The target is bL17, a protein of the large subunit of the bacterial ribosome.

Target sequence: MRHRKAGRQFSRNTSHRRAMLRALTANLVAHERIETTEAKAKELRRVAERLITRALRLGPIAYTPHDRLSPEDRVRREAAQRKVGEFLRRFAVVQKDGQEQKIDLLEKVFVDLAVRFNGRPGGYTRIIKLGRRRGDNAPMSLIEFVEGPAAPPRRPTTKKKGAQAGEAEAAEPAASE

The site is strongly basic. Its helices present Arg17, Arg18, Arg22, Lys40, Lys42, Arg46, Arg50, Arg54, Arg57 and Lys83, with a few nonpolar side chains between them: Leu21, Val47, Leu51 and Phe87. Thr37, Ala39, Ala138 and Pro139 lie in strands at one edge, and Ser15 and Asp136 sit in loops.

The binder is a small helical protein that meets this surface with its second and third helices.

Starting binder sequence: YLEKLEKDAKEVYKDLDLEEAKEFIEEMKFLYKFLAEDAEEEGDEEEMEKIYKEIMELAKDSAKEYIEYYEPNQ

Structure prediction before any mutation:
């Protein structure tokens, strides 16, 4: 039985759909790709791209050392991070190469993803239809972050493939620098 | 736009059970507020309307998926 009053006492401003959207958003930011239903992928795209747009509006303020920011810019950074943090939980734990890694999702959005997508006017994600899931026939899609035009440098900046980092070049970056 | 959204979304979700429709409506209102905040502060009516239309498309897609996927004919 569902209580119409449960939201007033038990689920204070927390709906199951909002909680799921937040969890999926955290997973997308953490892993940079997730599989979900087509309708949810469309919702996640709008959310994720708005998060990145807010981080890009903040720009270098997000990654400027605290002591080099004006008091006004410090307030702007904290406000932007707090607004994003209302939607996106701060930390996630992921499994990578058999190890658990703790990821600061706010830092990833404001620094990693924002730097990666700097100069891109939009379209930070793509949705790939995967067909229907066996069993329940749900229409599934993959949502992922695209490679930015200025991917994080693995070596001194290169333009070999429209700024996408070439996997073949990863073997030499430390030697060349 | 939130009052208009609530009215229009109620129509989109009218075939869902009452409590689930409320969840979807509150989600769509939350998305609109999140997506349109800057446009509302700047008075950009064109962007506000674009975002509203996107929210209504998301609402329609979610309703269709919910009916087909979770409660196809209840």
């Amino acid at each position: 039985m569902r209580h119409r009053k449960a939201g007033r006492q038990f689920s204070r401003n927390t709906s199951h759909r909002r909680a799921m959207l937040r969890a999926l958003t955290a997973n997308l930011v953490a892993h940079e790709r997730i599989e979900t239903t087509e309708a949810k992928a469309k919702e996640l795209r709008r959310v994720a791209e708005r998060l990145i747009t807010r981080a890009l509006r903040l720009g270098p303020i997000a990654y400027t050392p605290h002591d080099r920011l004006s008091p006004e810019d410090r307030v702007r950074r904290e406000a932007a991070q707090r607004k994003v943090g209302e939607f996106l939980r701060r930390f996630a734990v992921v499994q990578k190469d058999g190890q658990e890694q703790k990821i600061d999702l706010l830092e990833k959005v404001f620094v990693d993803l924002a730097v990666r997508f700097n100069g891109r006017p939009g379209g930070y994600t793509r949705i790939i239809k995967l067909g229907r899931r066996r069993g329940d026939n749900a229409p599934m899609s993959l949502i992922e972050f695209v490679e930015g035009p200025a991917a994080p440098p693995r070596r001194p900046t290169t333009k070999k493939k429209g700024a996408q980092a070439g996997e073949a070049e990863a073997a030499e970056p430390a030697a060349s620098e | 736009y939130l009052e208009k959204l609530e009215k229009d979304a109620k129509e989109v979700y009218k075939d869902l059970d009452l409590e689930e429709a409320k969840e979807f409506i509150e989600e769509m209102k939350f998305l609109y507020k999140f997506l349109a905040e800057d446009a509302e502060e700047e008075g950009d009516e064109e962007e506000m309307e674009k975002i509203y239309k996107e929210i209504m498309e998301l609402a329609k897609d979610s309703a269709k998926e919910y009916i087909e996927y979770y409660e196809p004919n209840q």

In helix 2, Glu23, Glu27, Glu37 and Asp38 faced the target's polar and basic groups, while Phe30, Leu31, Phe34 and Leu35 packed between them. In helix 3, Glu54 and Asp61 paired with basic residues, and Glu65 and Tyr69 reached the strand edge. No binder described here was made or tested; the structures and the binding effects are all predictions.

Each step below changed the best design so far, called the baseline.

## Step 1: Glu65Leu

Glu65, in helix 3 of the binder, hydrogen-bonded to the target's Thr37 and to the backbone of Ala39, and packed against both. The mutation put a nonpolar leucine there.

It was strongly disfavored by the calculation, and the baseline stayed as it was. The model could not place the variant reliably, so no new contacts can be read. Leucine cannot form the side-chain hydrogen bonds that glutamate made, which probably contributed to the loss.

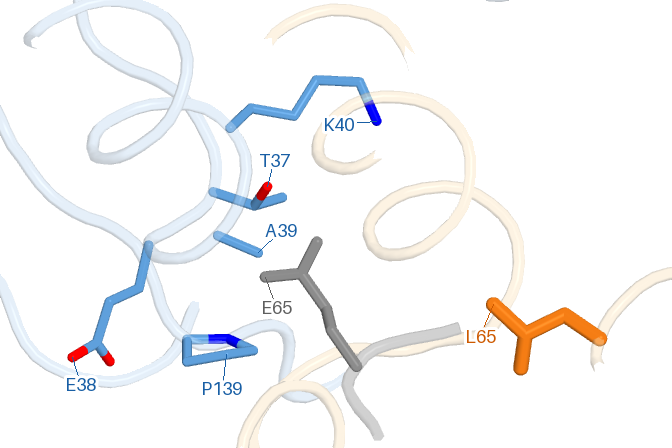
Close-up of Glu65Leu laid onto the earlier design's pose, with the old side chain in gray, the new one in orange, and the target's Thr37, Glu38, Ala39, Lys40 and Pro139 in blue. Here and below, any dashes link polar atoms that lie close in one sampled model; a bond that most other predictions lack is treated as absent in the text.

## Step 2: Leu31Glu

Leu31, in the middle of helix 2, packed on the target's Leu21, one nonpolar side chain against another. The mutation replaced it with an acid.

The result was a large predicted loss, and the change was dropped. Again the predicted placement was too uncertain to give contacts. A likely reason is that a charged side chain is poorly suited to a spot beside leucine.

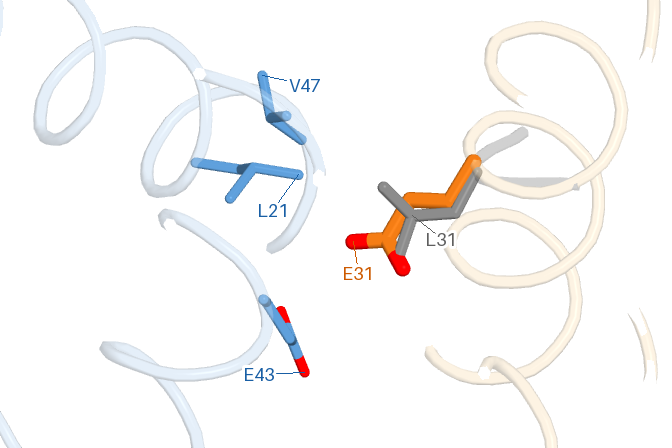
Close-up of Leu31Glu laid onto the earlier design's pose, with the target's Leu21, Glu43 and Val47.

## Step 3: Glu19Arg, Glu20Arg, Glu23Met and Phe34Trp

All four positions lie in helix 2. Glu19 was only marginally near the target's Arg4, and Glu20 hydrogen-bonded to His16. Glu23 hydrogen-bonded to Ser15 and His16, including the backbone of His16, and packed on Ser15, His16 and Arg17. Phe34 packed on Val47, Arg50 and Leu51, and its backbone hydrogen-bonded to Arg54.

The set scored far below the baseline, which was kept. Trp34 held the old contacts and added packing on Arg54 and Phe87, but neither new arginine settled on the target, and Met23 kept only Arg17. Exchanging acids for arginines beside a basic surface may have hurt, though the four effects cannot be separated.

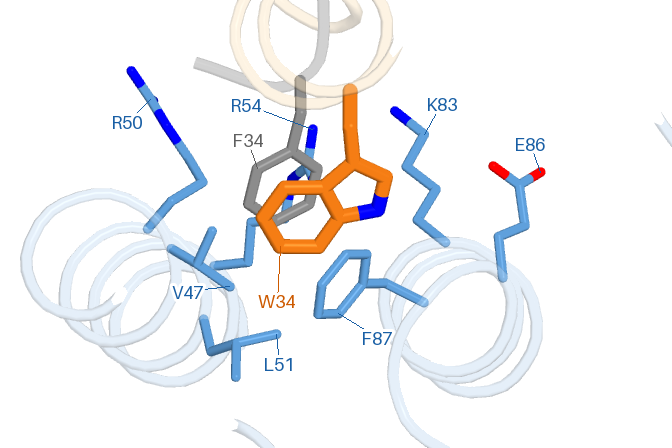
Close-up of Phe34Trp with the target's Val47, Arg50, Leu51, Arg54, Lys83, Glu86 and Phe87.

## Step 4: Glu23Asp

This mutation returned to Glu23 and its contacts with the target's Ser15, His16 and Arg17. It kept the negative charge but shortened the side chain.

The change was favored by the calculation, a plain predicted gain, and Asp23 entered the baseline. Asp23 hydrogen-bonded to the backbone of both His16 and Arg17 and packed on the same two residues, while the contacts with Ser15 were lost. Elsewhere, Phe30 gained packing on Arg22, Leu31 on Glu43, and Phe34 on Arg54. The shorter acid perhaps suits this stretch of exposed backbone better.

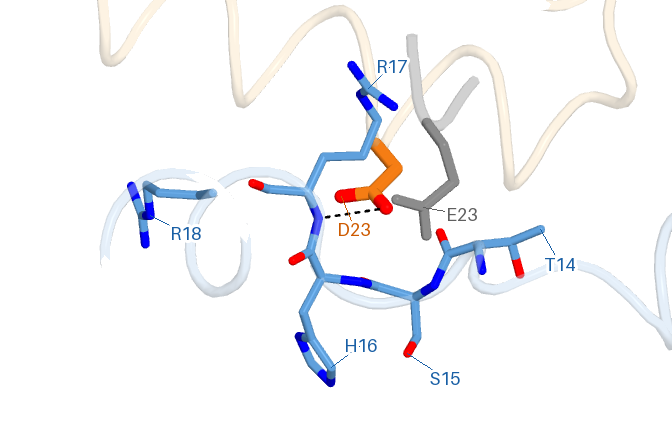
Close-up of Glu23Asp with the target's Thr14, Ser15, His16, Arg17 and Arg18.

## Step 5: Tyr66Ile

Tyr66, in helix 3, had no steady contact with the target. The mutation exchanged its aromatic ring for a smaller, branched side chain.

The variant was predicted to bind far worse, so Tyr66 was retained. Ile66 did not touch the target either, yet Asp23 lost its backbone hydrogen bonds to His16 and Arg17 and its packing on His16. The contacts do not show how the two positions are linked; the tyrosine may matter to the binder's own structure.

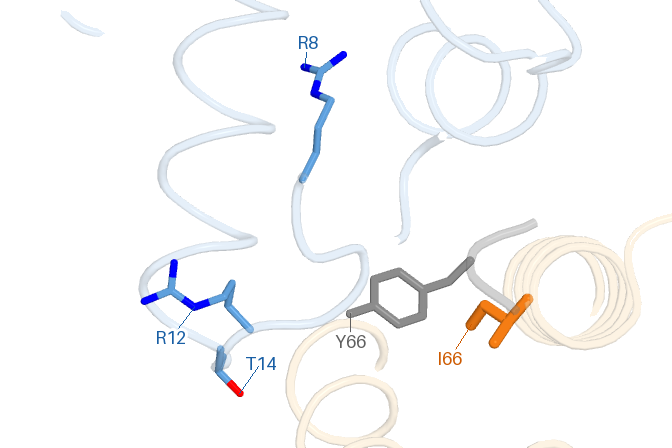
Close-up of Tyr66Ile with the target's Arg8, Arg12 and Thr14.

## Step 6: Glu47Arg, Ile51Met, Glu54Met and Asp61Glu

These mutations run along helix 3. Glu47 formed a salt bridge with the target's Arg50, Glu54 packed on and paired with Arg46, and Asp61 paired with Lys42. Ile51 only grazed Arg50.

Together they brought a large predicted loss, and none was carried forward. No dependable placement came out of the model. Arg47 would bring positive charge towards Arg50, a plausible source of trouble, but the set does not isolate it.

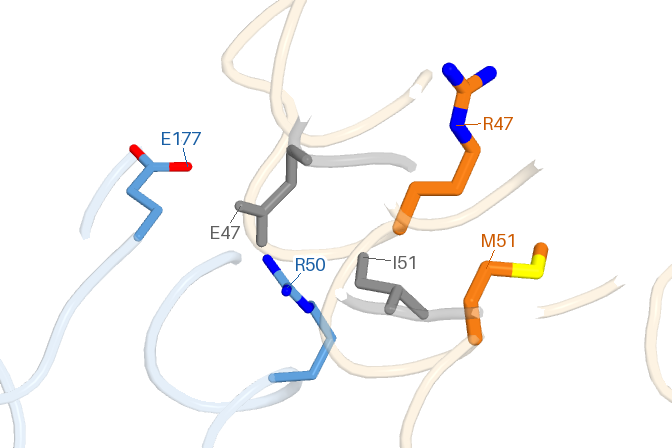
Close-up of Glu47Arg and Ile51Met laid onto the earlier design's pose, with the target's Arg50 and Glu177.

## Step 7: Asp17Leu, Asp23Leu, Asp38Glu and Ser62Val

Asp17, in a loop, had no steady target contact, and Ser62 was only marginally near Arg17, Ala39 and Glu43. Asp23 held the backbone of the target's His16 and Arg17, and Asp38 formed salt bridges with Arg54 and Arg57.

The combination scored below the baseline, a plain loss, and was set aside. The binder shifted on the target. Leu23 packed on Asn13 and Arg17, Glu38 kept Arg54 but not Arg57, and Leu31 no longer packed on Leu21. Leucine at 23 cannot make the side-chain hydrogen bonds that aspartate made, which may be part of the explanation.

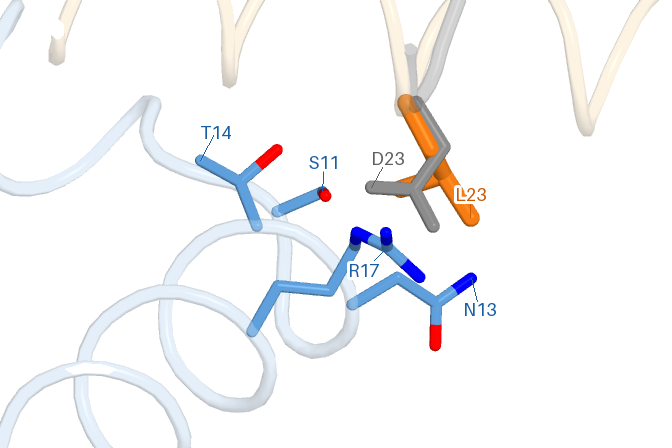
Close-up of Asp23Leu, with the old binder laid onto the new pose and the target's Ser11, Asn13, Thr14 and Arg17.

## Step 8: Leu35Tyr, Glu42Ala and Glu65Arg

Leu35 packed on the target's Arg46 and Arg50. Glu42 had no steady contact. Glu65 held Thr37 and the backbone of Ala39, as in the starting design.

The calculation strongly disfavored this trio, leaving the baseline unchanged. The model gave no trustworthy placement. Arg65 reverses the charge on a basic surface, which may have contributed, but the other two mutations cannot be excluded.

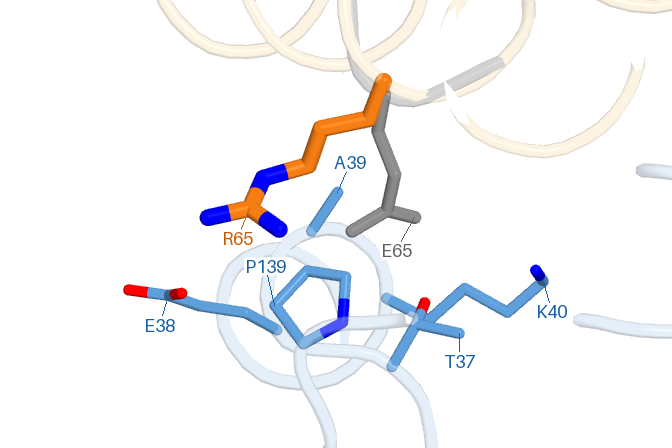
Close-up of Glu65Arg laid onto the earlier design's pose, with the target's Thr37, Glu38, Ala39, Lys40 and Pro139.

## Step 9: Lys50Glu

Lys50, in helix 3, had no steady contact with the target. The mutation reversed its charge.

The score was essentially level with the baseline, and Lys50 was kept. Glu50 also made no steady contact, and the one listed difference was the loss of Leu31's packing on the target's Leu21. Position 50 probably lies too far from the target for its charge to matter much.

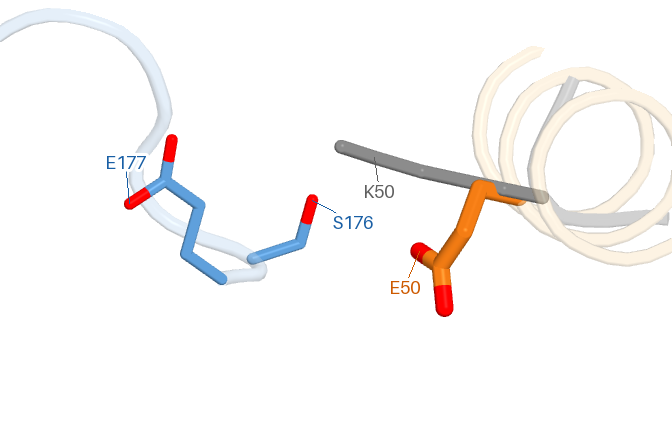
Close-up of Lys50Glu with the target's Ser176 and Glu177.

## Step 10: Asp23Trp, Leu35Tyr and Glu37Tyr

Three helix 2 residues received aromatic side chains. Asp23 bonded to the backbone of the target's His16 and Arg17, Leu35 packed on Arg46 and Arg50, and Glu37 formed a salt bridge with Arg54 and packed on Lys83.

A large predicted loss followed, and the baseline stood. The binder's position became too uncertain to interpret. The mutations removed two acids and added considerable bulk, either of which could be to blame.

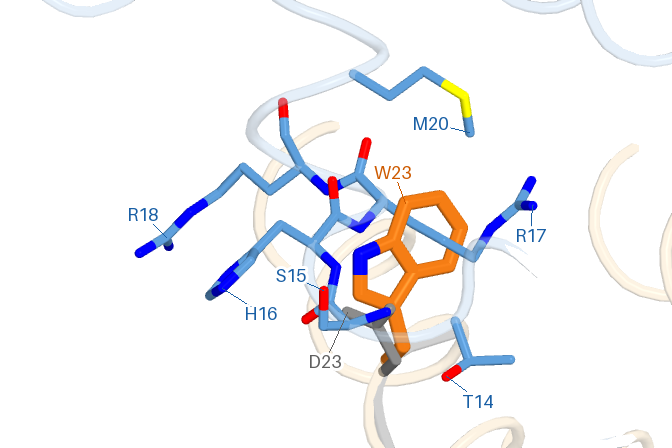
Close-up of Asp23Trp laid onto the earlier design's pose, with the target's Thr14, Ser15, His16, Arg17, Arg18 and Met20.

## Step 11: Glu27Gln, Leu35Tyr and Glu37Gly

Glu27 packed on the target's Arg17 and formed a salt bridge with it, although it also sat near the like-charged Glu43. Leu35 and Glu37 had the roles described in the previous step.

This set was predicted to bind far worse and was not adopted. No contacts could be assigned with confidence. Glutamine is neutral and cannot replace the salt bridge to Arg17, one possible factor among the three.

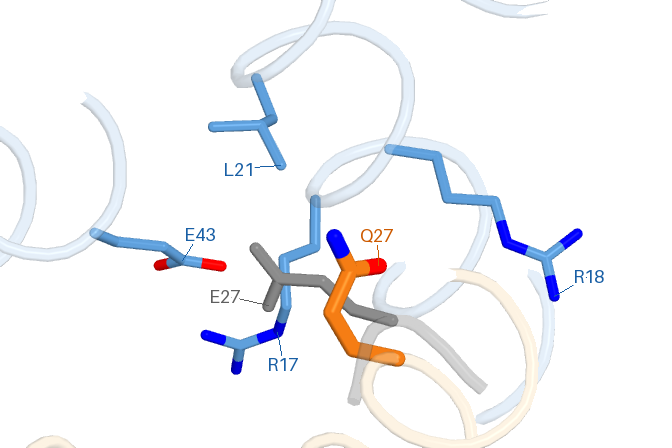
Close-up of Glu27Gln with the target's Arg17, Arg18, Leu21 and Glu43.

## Step 12: Glu20Tyr, Asp23Asn and Glu41Arg

Glu20 no longer had a steady contact in this baseline. Asp23 still held the backbone of the target's His16 and Arg17, and Glu41 formed a salt bridge with Lys83.

The trio scored far below the baseline and was discarded. Asn23 kept only packing on Arg17, Tyr20 found no steady partner, and Arg41 was just marginally near Lys83. Packing by Glu27 on Arg17, Phe30 on Arg22 and Phe34 on Arg54 also disappeared. Arg41 places like charge near Lys83, a likely but unisolated penalty.

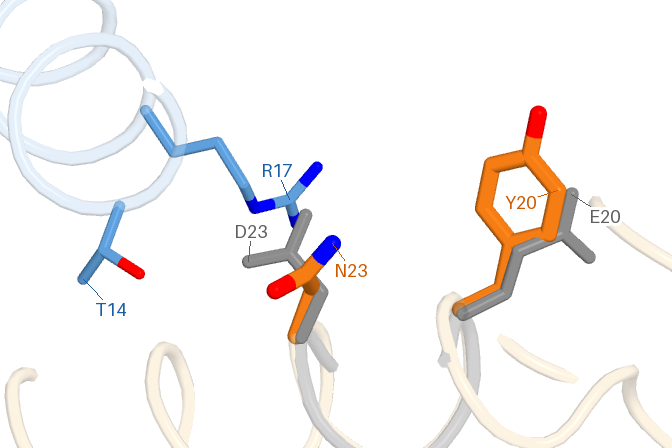
Close-up of Asp23Asn and Glu20Tyr, with the old binder laid onto the new pose and the target's Thr14 and Arg17.

## Step 13: Phe30Leu, Asp38Tyr, Glu42Val and Tyr69Leu

Phe30 packed on the target's Arg18, Arg22 and Phe87. Asp38 paired with Arg54 and Arg57, Glu42 had no steady contact, and Tyr69 hydrogen-bonded to Asp136 while packing on it and Ala138.

The calculation disfavored the four by a wide margin, and the baseline was kept. The new placement could not be trusted. Losing Asp38's charge beside two arginines is one plausible cause; the set cannot separate it from the rest.

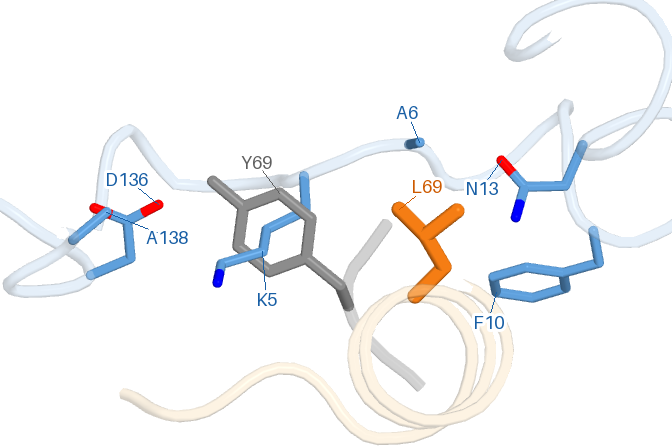
Close-up of Tyr69Leu with the target's Lys5, Ala6, Phe10, Asn13, Asp136 and Ala138.

## Step 14: Leu16Ile, Glu37Ala and Met48Gln

Only Glu37 touched the target steadily, through a salt bridge with Arg54 and packing on Lys83. Leu16, in a loop, and Met48, in helix 3, did not.

The combination was a plain predicted gain, and all three mutations joined the baseline. Ala37 came only marginally near Arg54. Asp23 gained packing on Thr14, and Tyr69 lost its hydrogen bond to Asp136. These contacts do not explain the gain, and no single mutation can be credited.

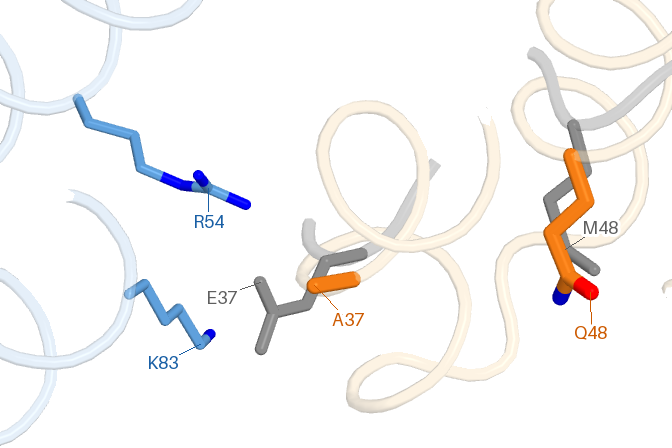
Close-up of Glu37Ala and Met48Gln with the target's Arg54 and Lys83.

## Step 15: Pro72Lys

Pro72 lies in the loop at the binder's C-terminal end and had no steady target contact. The mutation introduced a long, positively charged side chain.

The calculation barely distinguished the variant from the baseline, so proline stayed. Lys72 came marginally near the target's Asp136 and Asn137, while Glu54 lost its packing on Arg46. A fleeting contact at the edge would be expected to add little.

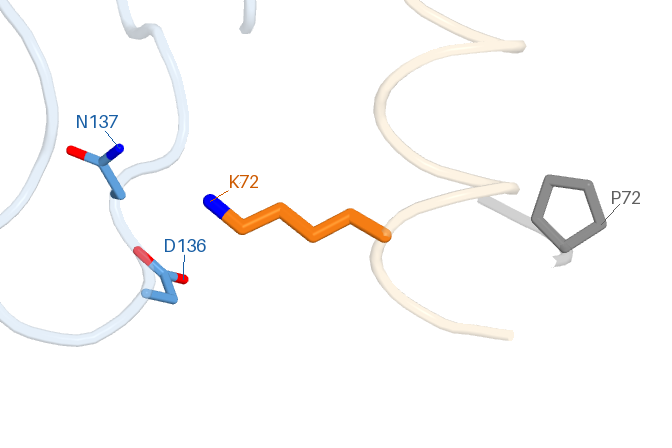
Close-up of Pro72Lys, with the old binder laid onto the new pose and the target's Asp136 and Asn137.

## Step 16: Tyr1Met, Leu18Glu, Ile55Val and Pro72Lys

None of these four residues had a steady contact with the target. They lay in the first loop, helix 2, helix 3 and the final loop, respectively.

Together they were predicted to bind better, a plain gain, and all four were carried forward. None of the new side chains touched the target steadily. Asp23 gained a hydrogen bond to Ser15 but lost its packing on Thr14, and Glu54 lost its packing on Arg46. Glu18 adds negative charge to a binder facing a basic surface, which may help, but the set does not isolate it.

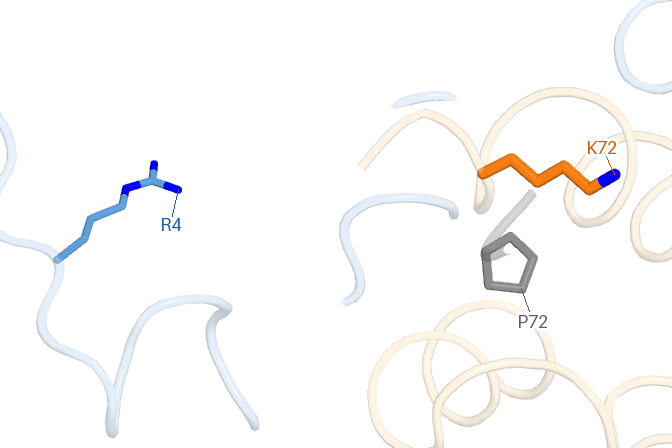
Close-up of Pro72Lys, one of the four mutations, with the target's Arg4.

## Step 17: Leu58Phe

Leu58, in helix 3, packed on the target's Lys42 and Glu43. The mutation offered a larger, aromatic side chain.

No meaningful change was predicted, and Leu58 remained. Phe58 kept both contacts and added Arg46, where Glu54 also packed again, but Phe34 lost its packing on Arg54. The extra reach of the larger side chain may have been offset by that loss.

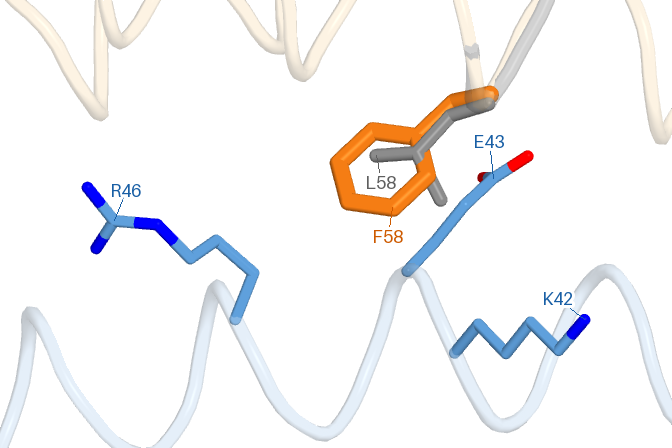
Close-up of Leu58Phe with the target's Lys42, Glu43 and Arg46.

## Step 18: Glu27Asn, Phe34Tyr and Glu65Ile

Glu27 formed salt bridges with the target's Arg17 and Lys40. Phe34 packed on Val47, Arg50, Leu51, Arg54 and Phe87, and Glu65 hydrogen-bonded to Thr37 and the backbone of Ala39.

This set scored far below the baseline and was rejected. The model again lacked a reliable placement. Two acids that held polar or basic partners were gone, a probable contributor, though the effect of Tyr34 remains unknown.

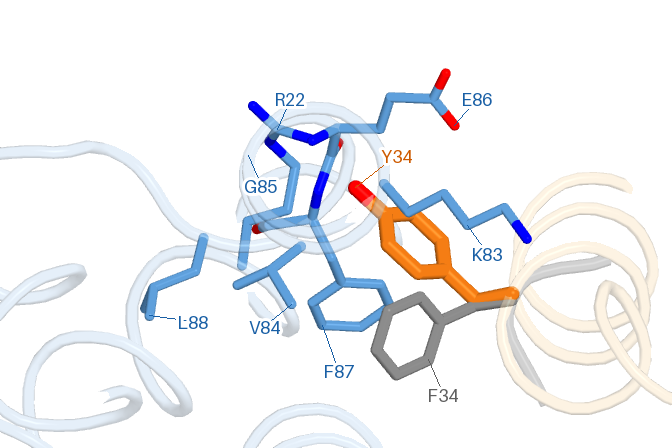
Close-up of Phe34Tyr laid onto the earlier design's pose, with the target's Arg22, Lys83, Val84, Gly85, Glu86, Phe87 and Leu88.

## The best design

The baseline left by step 16 was the best overall, and it is predicted to bind far better than the starting design. It carries Tyr1Met, Leu16Ile, Leu18Glu, Glu23Asp, Glu37Ala, Met48Gln, Ile55Val and Pro72Lys.

Final binder sequence: MLEKLEKDAKEVYKDIDEEEAKDFIEEMKFLYKFLAADAEEEGDEEEQEKIYKEVMELAKDSAKEYIEYYEKNQ

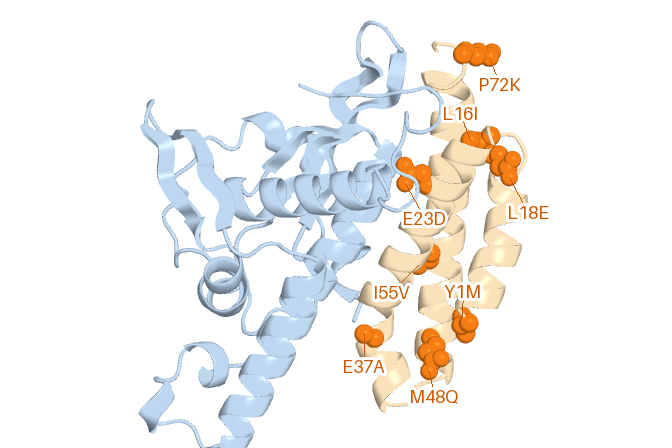
The whole final complex, with the target in pale blue, the binder in pale orange, and the side chains that differ from the start as orange spheres.

## What this target wants from a binder

The predictions favor an acidic binder face with a nonpolar strip through it. Position 23 is the clearest case: aspartate beat glutamate in a direct comparison, and sets containing methionine, leucine, tryptophan or asparagine there all scored worse. A short acid that reaches the backbone of the target's His16 and Arg17 seems best.

Position 65 calls for glutamate, which serves Thr37 and Ala39. Leucine alone was strongly disfavored, and sets with arginine or isoleucine also failed. Acids at 27, 38, 41, 47, 54 and 61 pair with the target's arginines and lysines in the final model. Replacements there came only in losing groups, so keeping these acids is prudent rather than proven. Not every acid is needed, since Glu37Ala was part of a gain.

Between the charges, position 31 needs a nonpolar side chain; glutamate alone was costly. Phenylalanines at 30 and 34 and leucine at 35 fill neighboring spots, and their replacements appeared only in failed sets. At 58, leucine and phenylalanine served about equally well.

Residues off the interface deserve care too. Tyr66 should stay, although its contacts do not say why, while position 50 tolerated a charge reversal. Above all, the predictions advise against placing new positive charge opposite this basic surface and against trading the acids at 23 and 65 for nonpolar side chains.